Side-chain swaps in an antibody against an inhibitor I9 domain

The target was an inhibitor I9 domain-containing protein from the leotiomyceta fungi, and the sequence used may represent just one domain.

Target sequence: MPLYNVTLKQDAPPEELEKAKETAKSQGGTIKHEFSLIKGFTVEYPEDHVGPLQSNDHVHVEEDQEVRTQ

The binder was an antibody Fv, made of heavy-chain (HC) and light-chain (LC) variable domains, each numbered sequentially here.

Starting design: VH: QVQLQQSGPRLVRPSQTLSLTCAISGDSISRQTAIWSWIRQSPSRGLEWLGRTYLSSSWKDDYAVSVKSRITVNPDTSRNQFTLQLNSVTPEDTALYYCARVRISFRSGQPLIYYWGQGTLVTVSS VL: QSALTQPASVSGSPGQSITISCTGTSSDVEYIDYVSWYQQHPDKAPKVLLYETSQRSSGVSSRFSGSKSGNTASLTISGLQAEDQADYHCSSQDSSDRSVFGGGTKLTVL

Predicted complex (target, then binder):
Amino acid sequence: MPLYNVTLKQDAPPEELEKAKETAKSQGGTIKHEFSLIKGFTVEYPEDHVGPLQSNDHVHVEEDQEVRTQ
Amino acid sequence: QVQLQQSGPRLVRPSQTLSLTCAISGDSISRQTAIWSWIRQSPSRGLEWLGRTYLSSSWKDDYAVSVKSRITVNPDTSRNQFTLQLNSVTPEDTALYYCARVRISFRSGQPLIYYWGQGTLVTVSS
Amino acid sequence: QSALTQPASVSGSPGQSITISCTGTSSDVEYIDYVSWYQQHPDKAPKVLLYETSQRSSGVSSRFSGSKSGNTASLTISGLQAEDQADYHCSSQDSSDRSVFGGGTKLTVL
């Protein structure tokens, strides 16, 4: 299942991250982890879903990258 | 592909400031999921985390207690690089210095030192 | 003094299994939740071998495995090979998610 990282952009209001979580849940996503240092969360979507929450003026969305050794 | 290229002097006199630069290619220093760190390695102390800078709403920094009175780590977004300054060095600061990009593991939040610079051996000596 | 204690060296013959331990020993380190392991060959930077205690980085042989019991984590290498000769560093984090390291273990393949 694809995992996505959603992070709060520089100078964005903190409430925009909470709005992004609610949007992700309404799209069928499950919040897997919330980061403490970086303001953000990881969300997992069902395998056959079209695209996650999109990046916008307040949040950055990127797909989880596999952890690789060199 | 992310690469970290280090530069800076290899010999520094006691009481002076050690300054190193880490240039980033293949990624932006402003990436929201990245933490930019300095780590050093010596035979007597092994690997030692020194400090970090990262963008979380605003630029944040955090330093190891052992050096926090003498260290500054600064982002330079215009040059896509970050720097280490360590003031008032002594021979005990002689080490191989690495810059690194830390990735947060998404299931746990564990920081992973994922990309490493090539290392700079800095000798502090008269 | 390292916040995590590792043996200074271990050795084994090709085909054997070896285990490297990593124990939290600093009062400044809370109970370690997740441990990562880094492999470092001579004159090279370390690279992530294992993360989240037991998860292998993609491309790492299944001969490498990790576990934790209490405040001690273990890296086990089965079917030891010559290229496994390297330094191995364990790492965890303090309560502020600052990285802490073990003193490192030199593995010699005989």

The site on the target included strand residues such as Leu3, Asn5, Thr7, Thr42 and Glu62, loops around Lys9 and Leu37, and the tail from Asp64 to Gln70. All structures and binding effects described here were computed, and none should be taken as an experimental result.

1. Introduced into the starting design, histidine in place of HC Thr33 produced a loss in predicted binding. The threonine, in CDR-H1, had hydrogen-bonded to target Glu62 and rested against it, whereas the mutant could not be placed reliably on the target. The ring may have been too bulky for this spot, and threonine was kept.

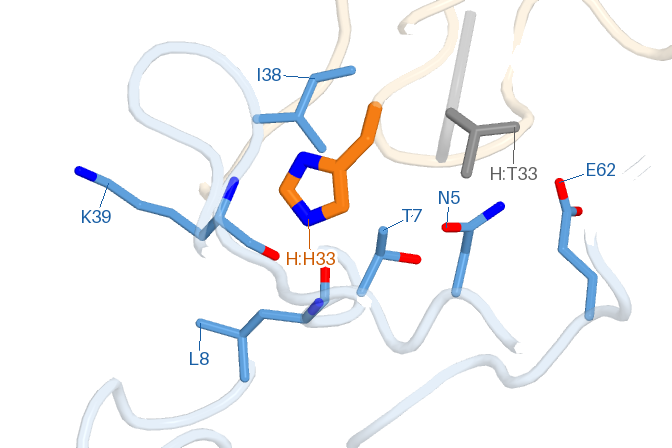
Histidine (orange) in place of HC Thr33 (gray), overlaid on the earlier design's pose, with target residues including Asn5, Thr7 and Glu62 in blue. The close-ups each come from a single predicted structure, whose polar contacts are dashed; the discussion ignores those that don't recur across predictions.

2. Threonine in place of HC Ser105 was predicted to be a roughly neutral change. This CDR-H3 serine had only grazed target Phe35. Threonine made no lasting contact, and the backbone hydrogen bond from HC Phe106 to target Thr42 disappeared. The extra methyl group apparently had little to engage, and serine stayed.

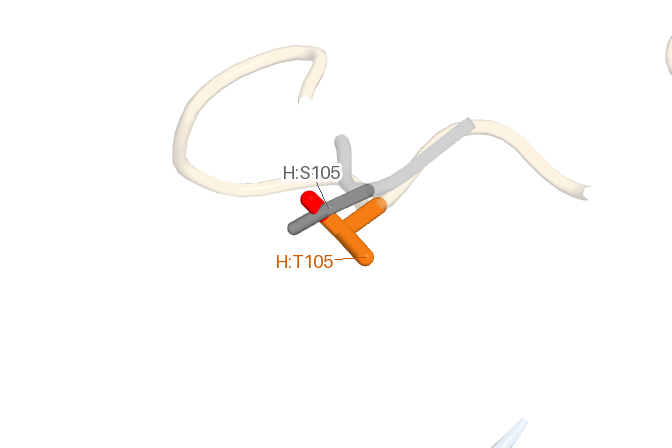
Threonine in place of HC Ser105, with no target residue near enough to be drawn.

3. The mutant with tyrosine in place of HC Arg103 and lysine in place of HC Phe106 was predicted to have far lower affinity. In CDR-H3, the arginine had formed a salt bridge with target Asp64 and hydrogen bonds to the tail's backbone, while the phenylalanine lay against target Asn5, Thr42 and Asp64. No trustworthy pose emerged for the mutant. Losing the charge pair or the aromatic packing could each have been costly, and neither swap was kept.

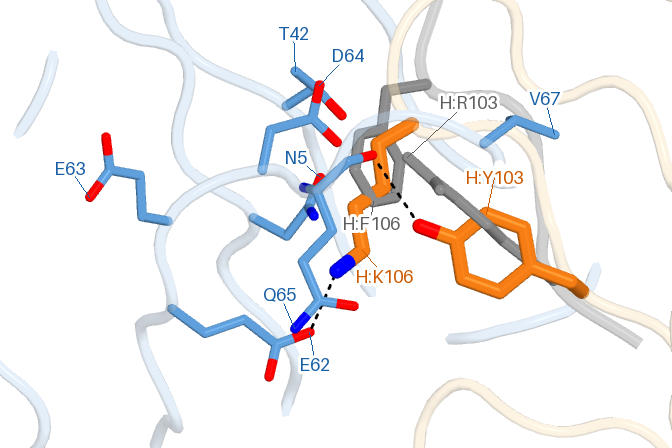
Tyrosine in place of HC Arg103 and lysine in place of HC Phe106, near target Asn5, Thr42, Asp64 and Val67.

4. Proline in place of HC Phe106 seemed to enhance predicted affinity. Where the aromatic ring had met target Asn5, Thr42 and Asp64, proline sat against Leu3 and Asp64, and HC Arg103 stopped leaning on target Gln65. These contacts did not explain the gain, though proline restricts the backbone and may have steadied CDR-H3 in a suitable shape. This became the best design so far.

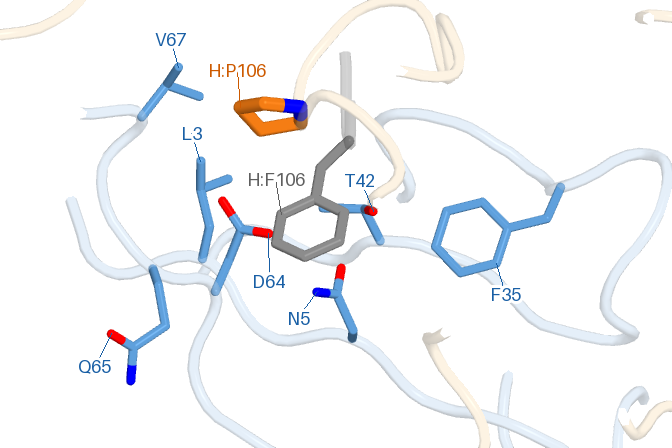
Proline in place of HC Phe106, among target Leu3, Asn5, Thr42 and Asp64.

5. Added to the best design so far, leucine in place of HC Gln32 produced a gain in computed binding. Glutamine had touched target Thr7, while leucine reached from CDR-H1 to both Thr7 and Lys9. HC Ile104 also met target Ile38, and HC Pro106 met target Val67. A branched hydrocarbon plausibly suited the threonine's methyl group and the lysine's nonpolar stem. The swap was carried forward.

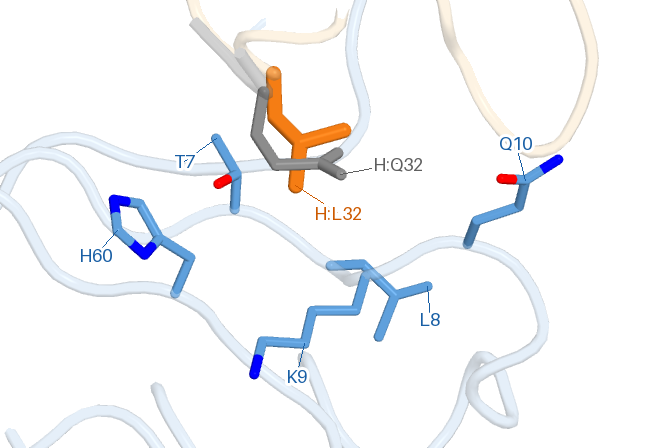
Leucine in place of HC Gln32, beside target Thr7, Lys9 and His60.

6. Lysine in place of HC Leu32, with valine in place of HC Leu112, gave what was predicted to be a far worse binder. Leu32 had covered target Thr7 and Lys9, and Leu112, in CDR-H3, had touched target Val67. The mutant's placement was too uncertain to assign contacts. Repulsion from target Lys9 and valine's shorter reach were both possible causes, and both leucines stayed.

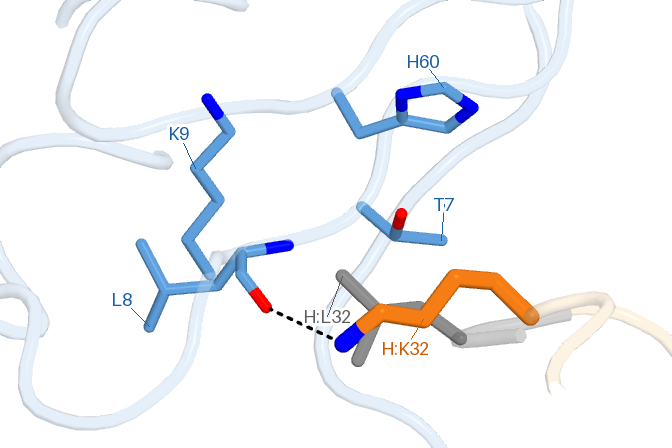
Lysine in place of HC Leu32, beside target Thr7, Lys9 and His60.

7. The mutant with glycine in place of HC Arg31 and serine in place of HC Pro106 had lower computed affinity. Glycine gave up the CDR-H1 salt bridge to target Glu62, HC Thr33 also left that glutamate, and HC Leu32 shifted from target Lys9 to His60. Serine exchanged proline's contact with target Val67 for packing and hydrogen bonds at Thr42 and Asp64. Both swaps may have loosened their loops, but their effects could not be separated, and the pair was dropped.

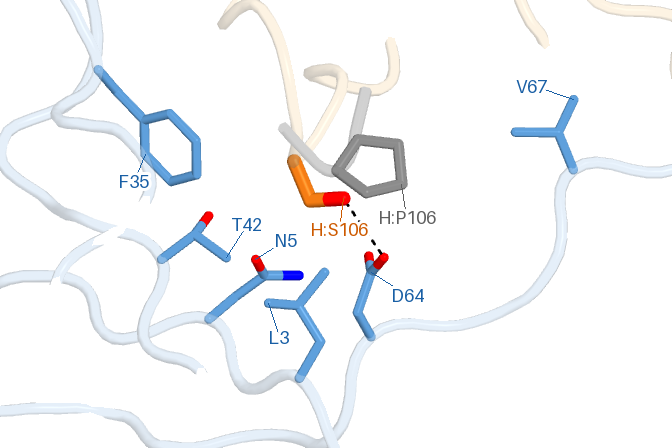
Serine in place of HC Pro106, near target Thr42, Asp64 and Val67.

8. Aspartate in place of HC Ser56 seemed to diminish modelled affinity. The CDR-H2 serine had hydrogen-bonded to the backbone of target Leu37. Aspartate instead touched target Ile38 and engaged Lys39 through a salt bridge and a backbone hydrogen bond. However, HC Lys60 now lay near that like-charged lysine, HC Ser57 lost its hydrogen bond to it, and HC Ile104 left target Ile38. These costs may have outweighed the new charge pair, and serine remained.

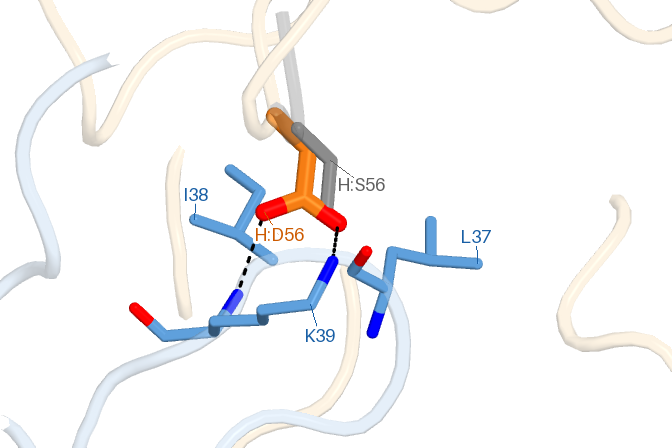
Aspartate in place of HC Ser56, with target Leu37, Ile38 and Lys39.

9. Introduced into the best design so far, proline in place of HC Leu32 weakened predicted binding. Proline still touched target Thr7 but met His60 instead of Lys9. Packing also lapsed between HC Thr33 and target Glu62, and between HC Ile104 and target Ile38. The compact ring probably lacked the reach of leucine, which was retained.

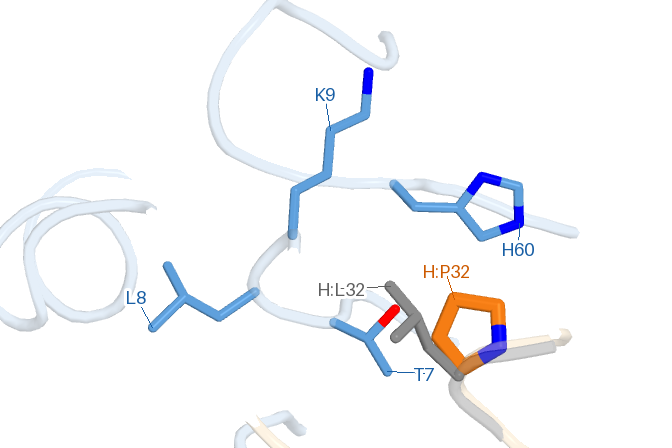
Proline in place of HC Leu32, near target Thr7, Lys9 and His60.

10. Proline in place of LC Ser57 was predicted to make a better binder. Serine, in CDR-L2, had lain along target Val67, Arg68 and Thr69, and proline kept only Val67 and Arg68. HC Leu112 and Tyr114 lost some packing against the tail, and HC Ser57 lost its hydrogen bond to target Lys39. The contacts therefore offered no explanation, although a stiffer loop might have helped present the neighboring LC Ser58 to the tail's backbone. The proline was adopted.

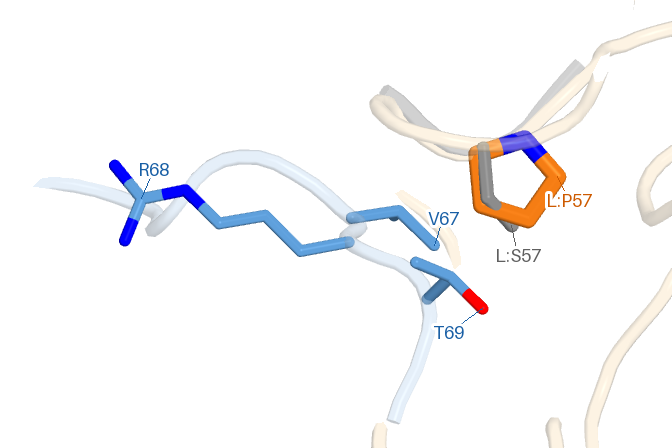
Proline in place of LC Ser57, alongside target Val67, Arg68 and Thr69.

11. Aspartate in place of HC Ser56, tried on this updated design, was computed to be affinity-lowering. The hydrogen bond to target Leu37 again gave way to contacts with Ile38 and Lys39, including the salt bridge. As before, HC Lys60 came close to target Lys39 and HC Ile104 lost target Ile38, suggesting the same unfavorable trade. The swap was discarded.

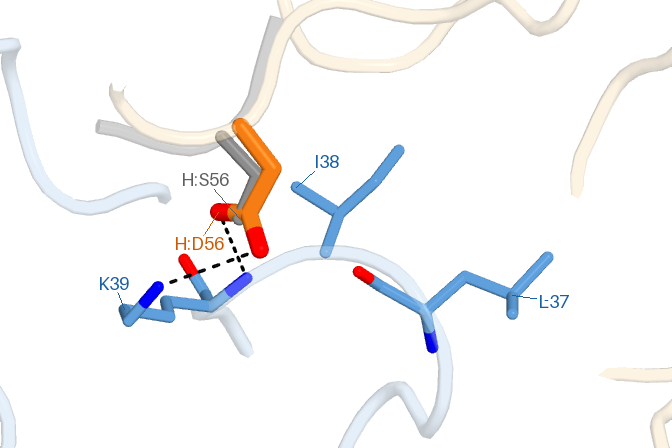
Aspartate in place of HC Ser56, facing target Leu37, Ile38 and Lys39.

12. Asparagine in place of HC Arg31, together with threonine in place of HC Ser108, appeared to raise predicted affinity. Asparagine found no stable partner to replace the salt bridge with target Glu62, and position 108, in CDR-H3, only brushed target His33 before and after. Elsewhere, HC Thr33 traded its hydrogen bond to target Glu62 for packing against Asn5, HC Leu55 met target Gln10, and HC Arg103 settled against target Val67. The gain may have come from this rearrangement, with neither swap separately creditable. Both were carried forward.

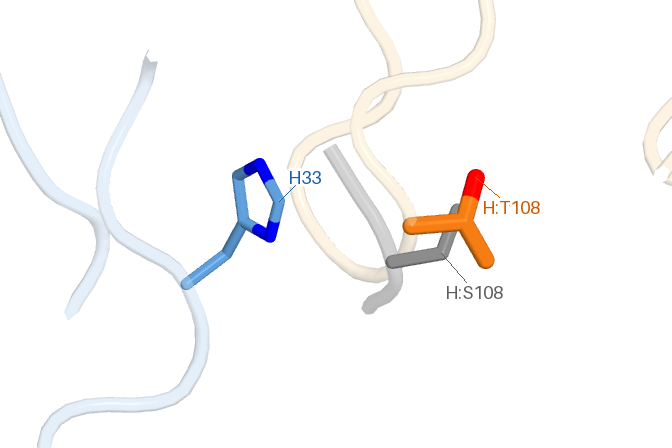
Threonine in place of HC Ser108, near target His33.

13. Introduced into this new best design so far, aspartate in place of HC Ser56 produced a large loss in predicted binding. Serine had still been bonded to the backbone of target Leu37, and this time no dependable complex could be modelled. Unlike a hydroxyl, a charged carboxylate cannot donate a hydrogen bond, which may have mattered in every background. Serine stayed.

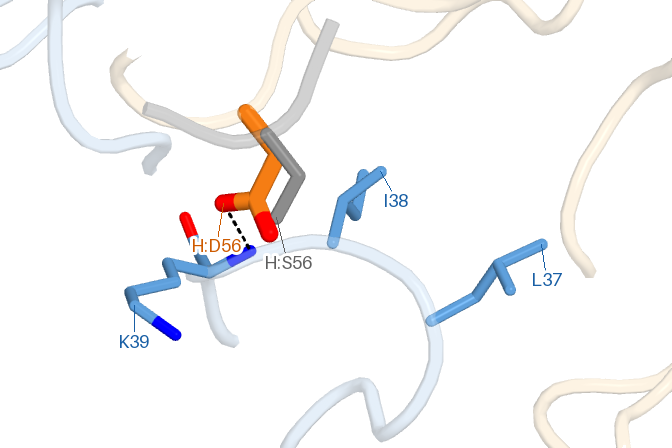
Aspartate in place of HC Ser56, beside the target loop of Leu37, Ile38 and Lys39.

14. Glycine in place of HC Ser57, with phenylalanine in place of HC Pro106, was predicted to make a much worse binder. The CDR-H2 serine had merely skimmed the target, whereas glycine formed a hydrogen bond between its backbone and that of target Asp11. Phenylalanine added target Asn5 and Phe35 to proline's packing partners but lacked its backbone hydrogen bond to Thr42, and HC Arg107 left target Leu3. The result agreed with the earlier preference for proline, although glycine's flexibility could also have contributed. Neither swap was retained.

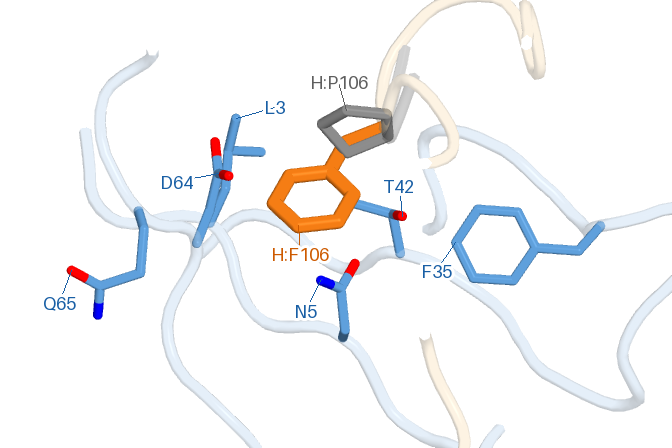
Phenylalanine in place of HC Pro106, among target Leu3, Asn5, Phe35, Thr42 and Asp64.

15. The mutant with methionine in place of HC Tyr114 and aspartate in place of LC Tyr51 had sharply lower computed affinity. Both tyrosines, from CDR-H3 and the LC framework respectively, had pressed against target Val67. Methionine preserved that contact but lost the hydrogen bond to the backbone of target Arg68, while aspartate scarcely reached Val67. LC Ser58 also lost its hydrogen bond to target Glu66. The nonpolar valine likely favored aromatic neighbors over a charge, though neither swap was tested alone. Both tyrosines stayed.

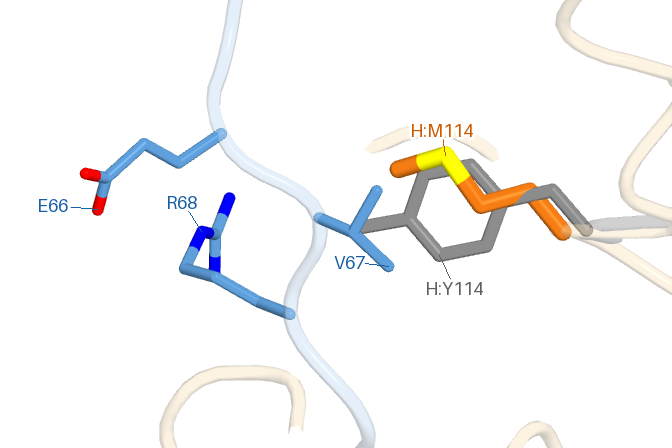
Methionine in place of HC Tyr114, with target Glu66, Val67 and Arg68.

16. Asparagine in place of HC Leu32 seemed to reduce modelled affinity. It stayed against target Thr7 and gained hydrogen bonds to that residue and the backbone of Leu8, but lost leucine's contact with Lys9. As with glutamine and proline here, missing that lysine may have been the drawback. Leucine was kept.

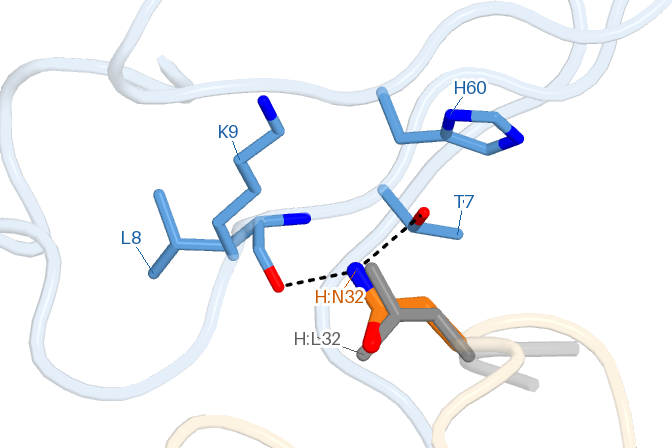
Asparagine in place of HC Leu32, beside target Thr7, Leu8 and Lys9.

The best design overall was mutant 12, predicted to bind far better than the starting antibody. It carried HC Asn31, Leu32, Pro106 and Thr108, along with LC Pro57.

Final design: VH: QVQLQQSGPRLVRPSQTLSLTCAISGDSISNLTAIWSWIRQSPSRGLEWLGRTYLSSSWKDDYAVSVKSRITVNPDTSRNQFTLQLNSVTPEDTALYYCARVRISPRTGQPLIYYWGQGTLVTVSS VL: QSALTQPASVSGSPGQSITISCTGTSSDVEYIDYVSWYQQHPDKAPKVLLYETSQRPSGVSSRFSGSKSGNTASLTISGLQAEDQADYHCSSQDSSDRSVFGGGTKLTVL

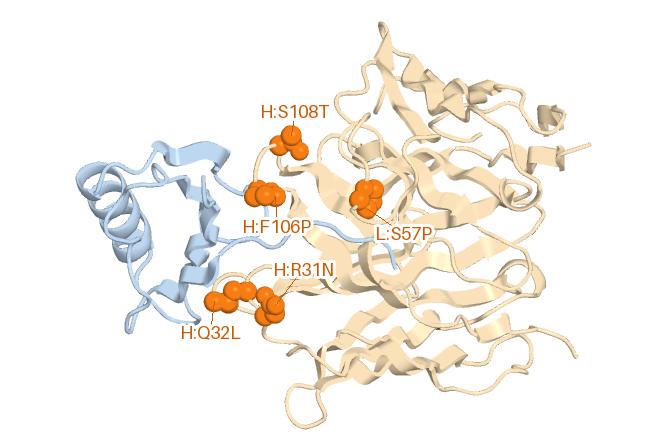
The final complex, with the target in pale blue, the binder in pale orange and side chains that differ from the start as orange spheres.

For this target, the predictions favored a nonpolar side chain at HC 32 long enough to span target Thr7 and Lys9, and prolines at HC 106 and LC 57, perhaps for loop rigidity. They preferred small hydroxyl-bearing residues at HC 33 and 56. At the target's tail, they favored keeping HC Tyr114 and LC Tyr51 around Val67, and HC Arg103 opposite Asp64, though these were changed only in double mutants. The modelled interface also rested on untested positions: HC Ile104 against target Phe35, LC Ser58 along the tail's backbone, and HC Ile35, Arg52 and Tyr54 with LC Asp97 around target Leu37.

The predictions argued against aspartate at HC 56, histidine at HC 33, and polar or compact residues at HC 32. New salt bridges and hydrogen bonds did not by themselves signal better predicted binding, so each was best weighed against the contacts it displaced.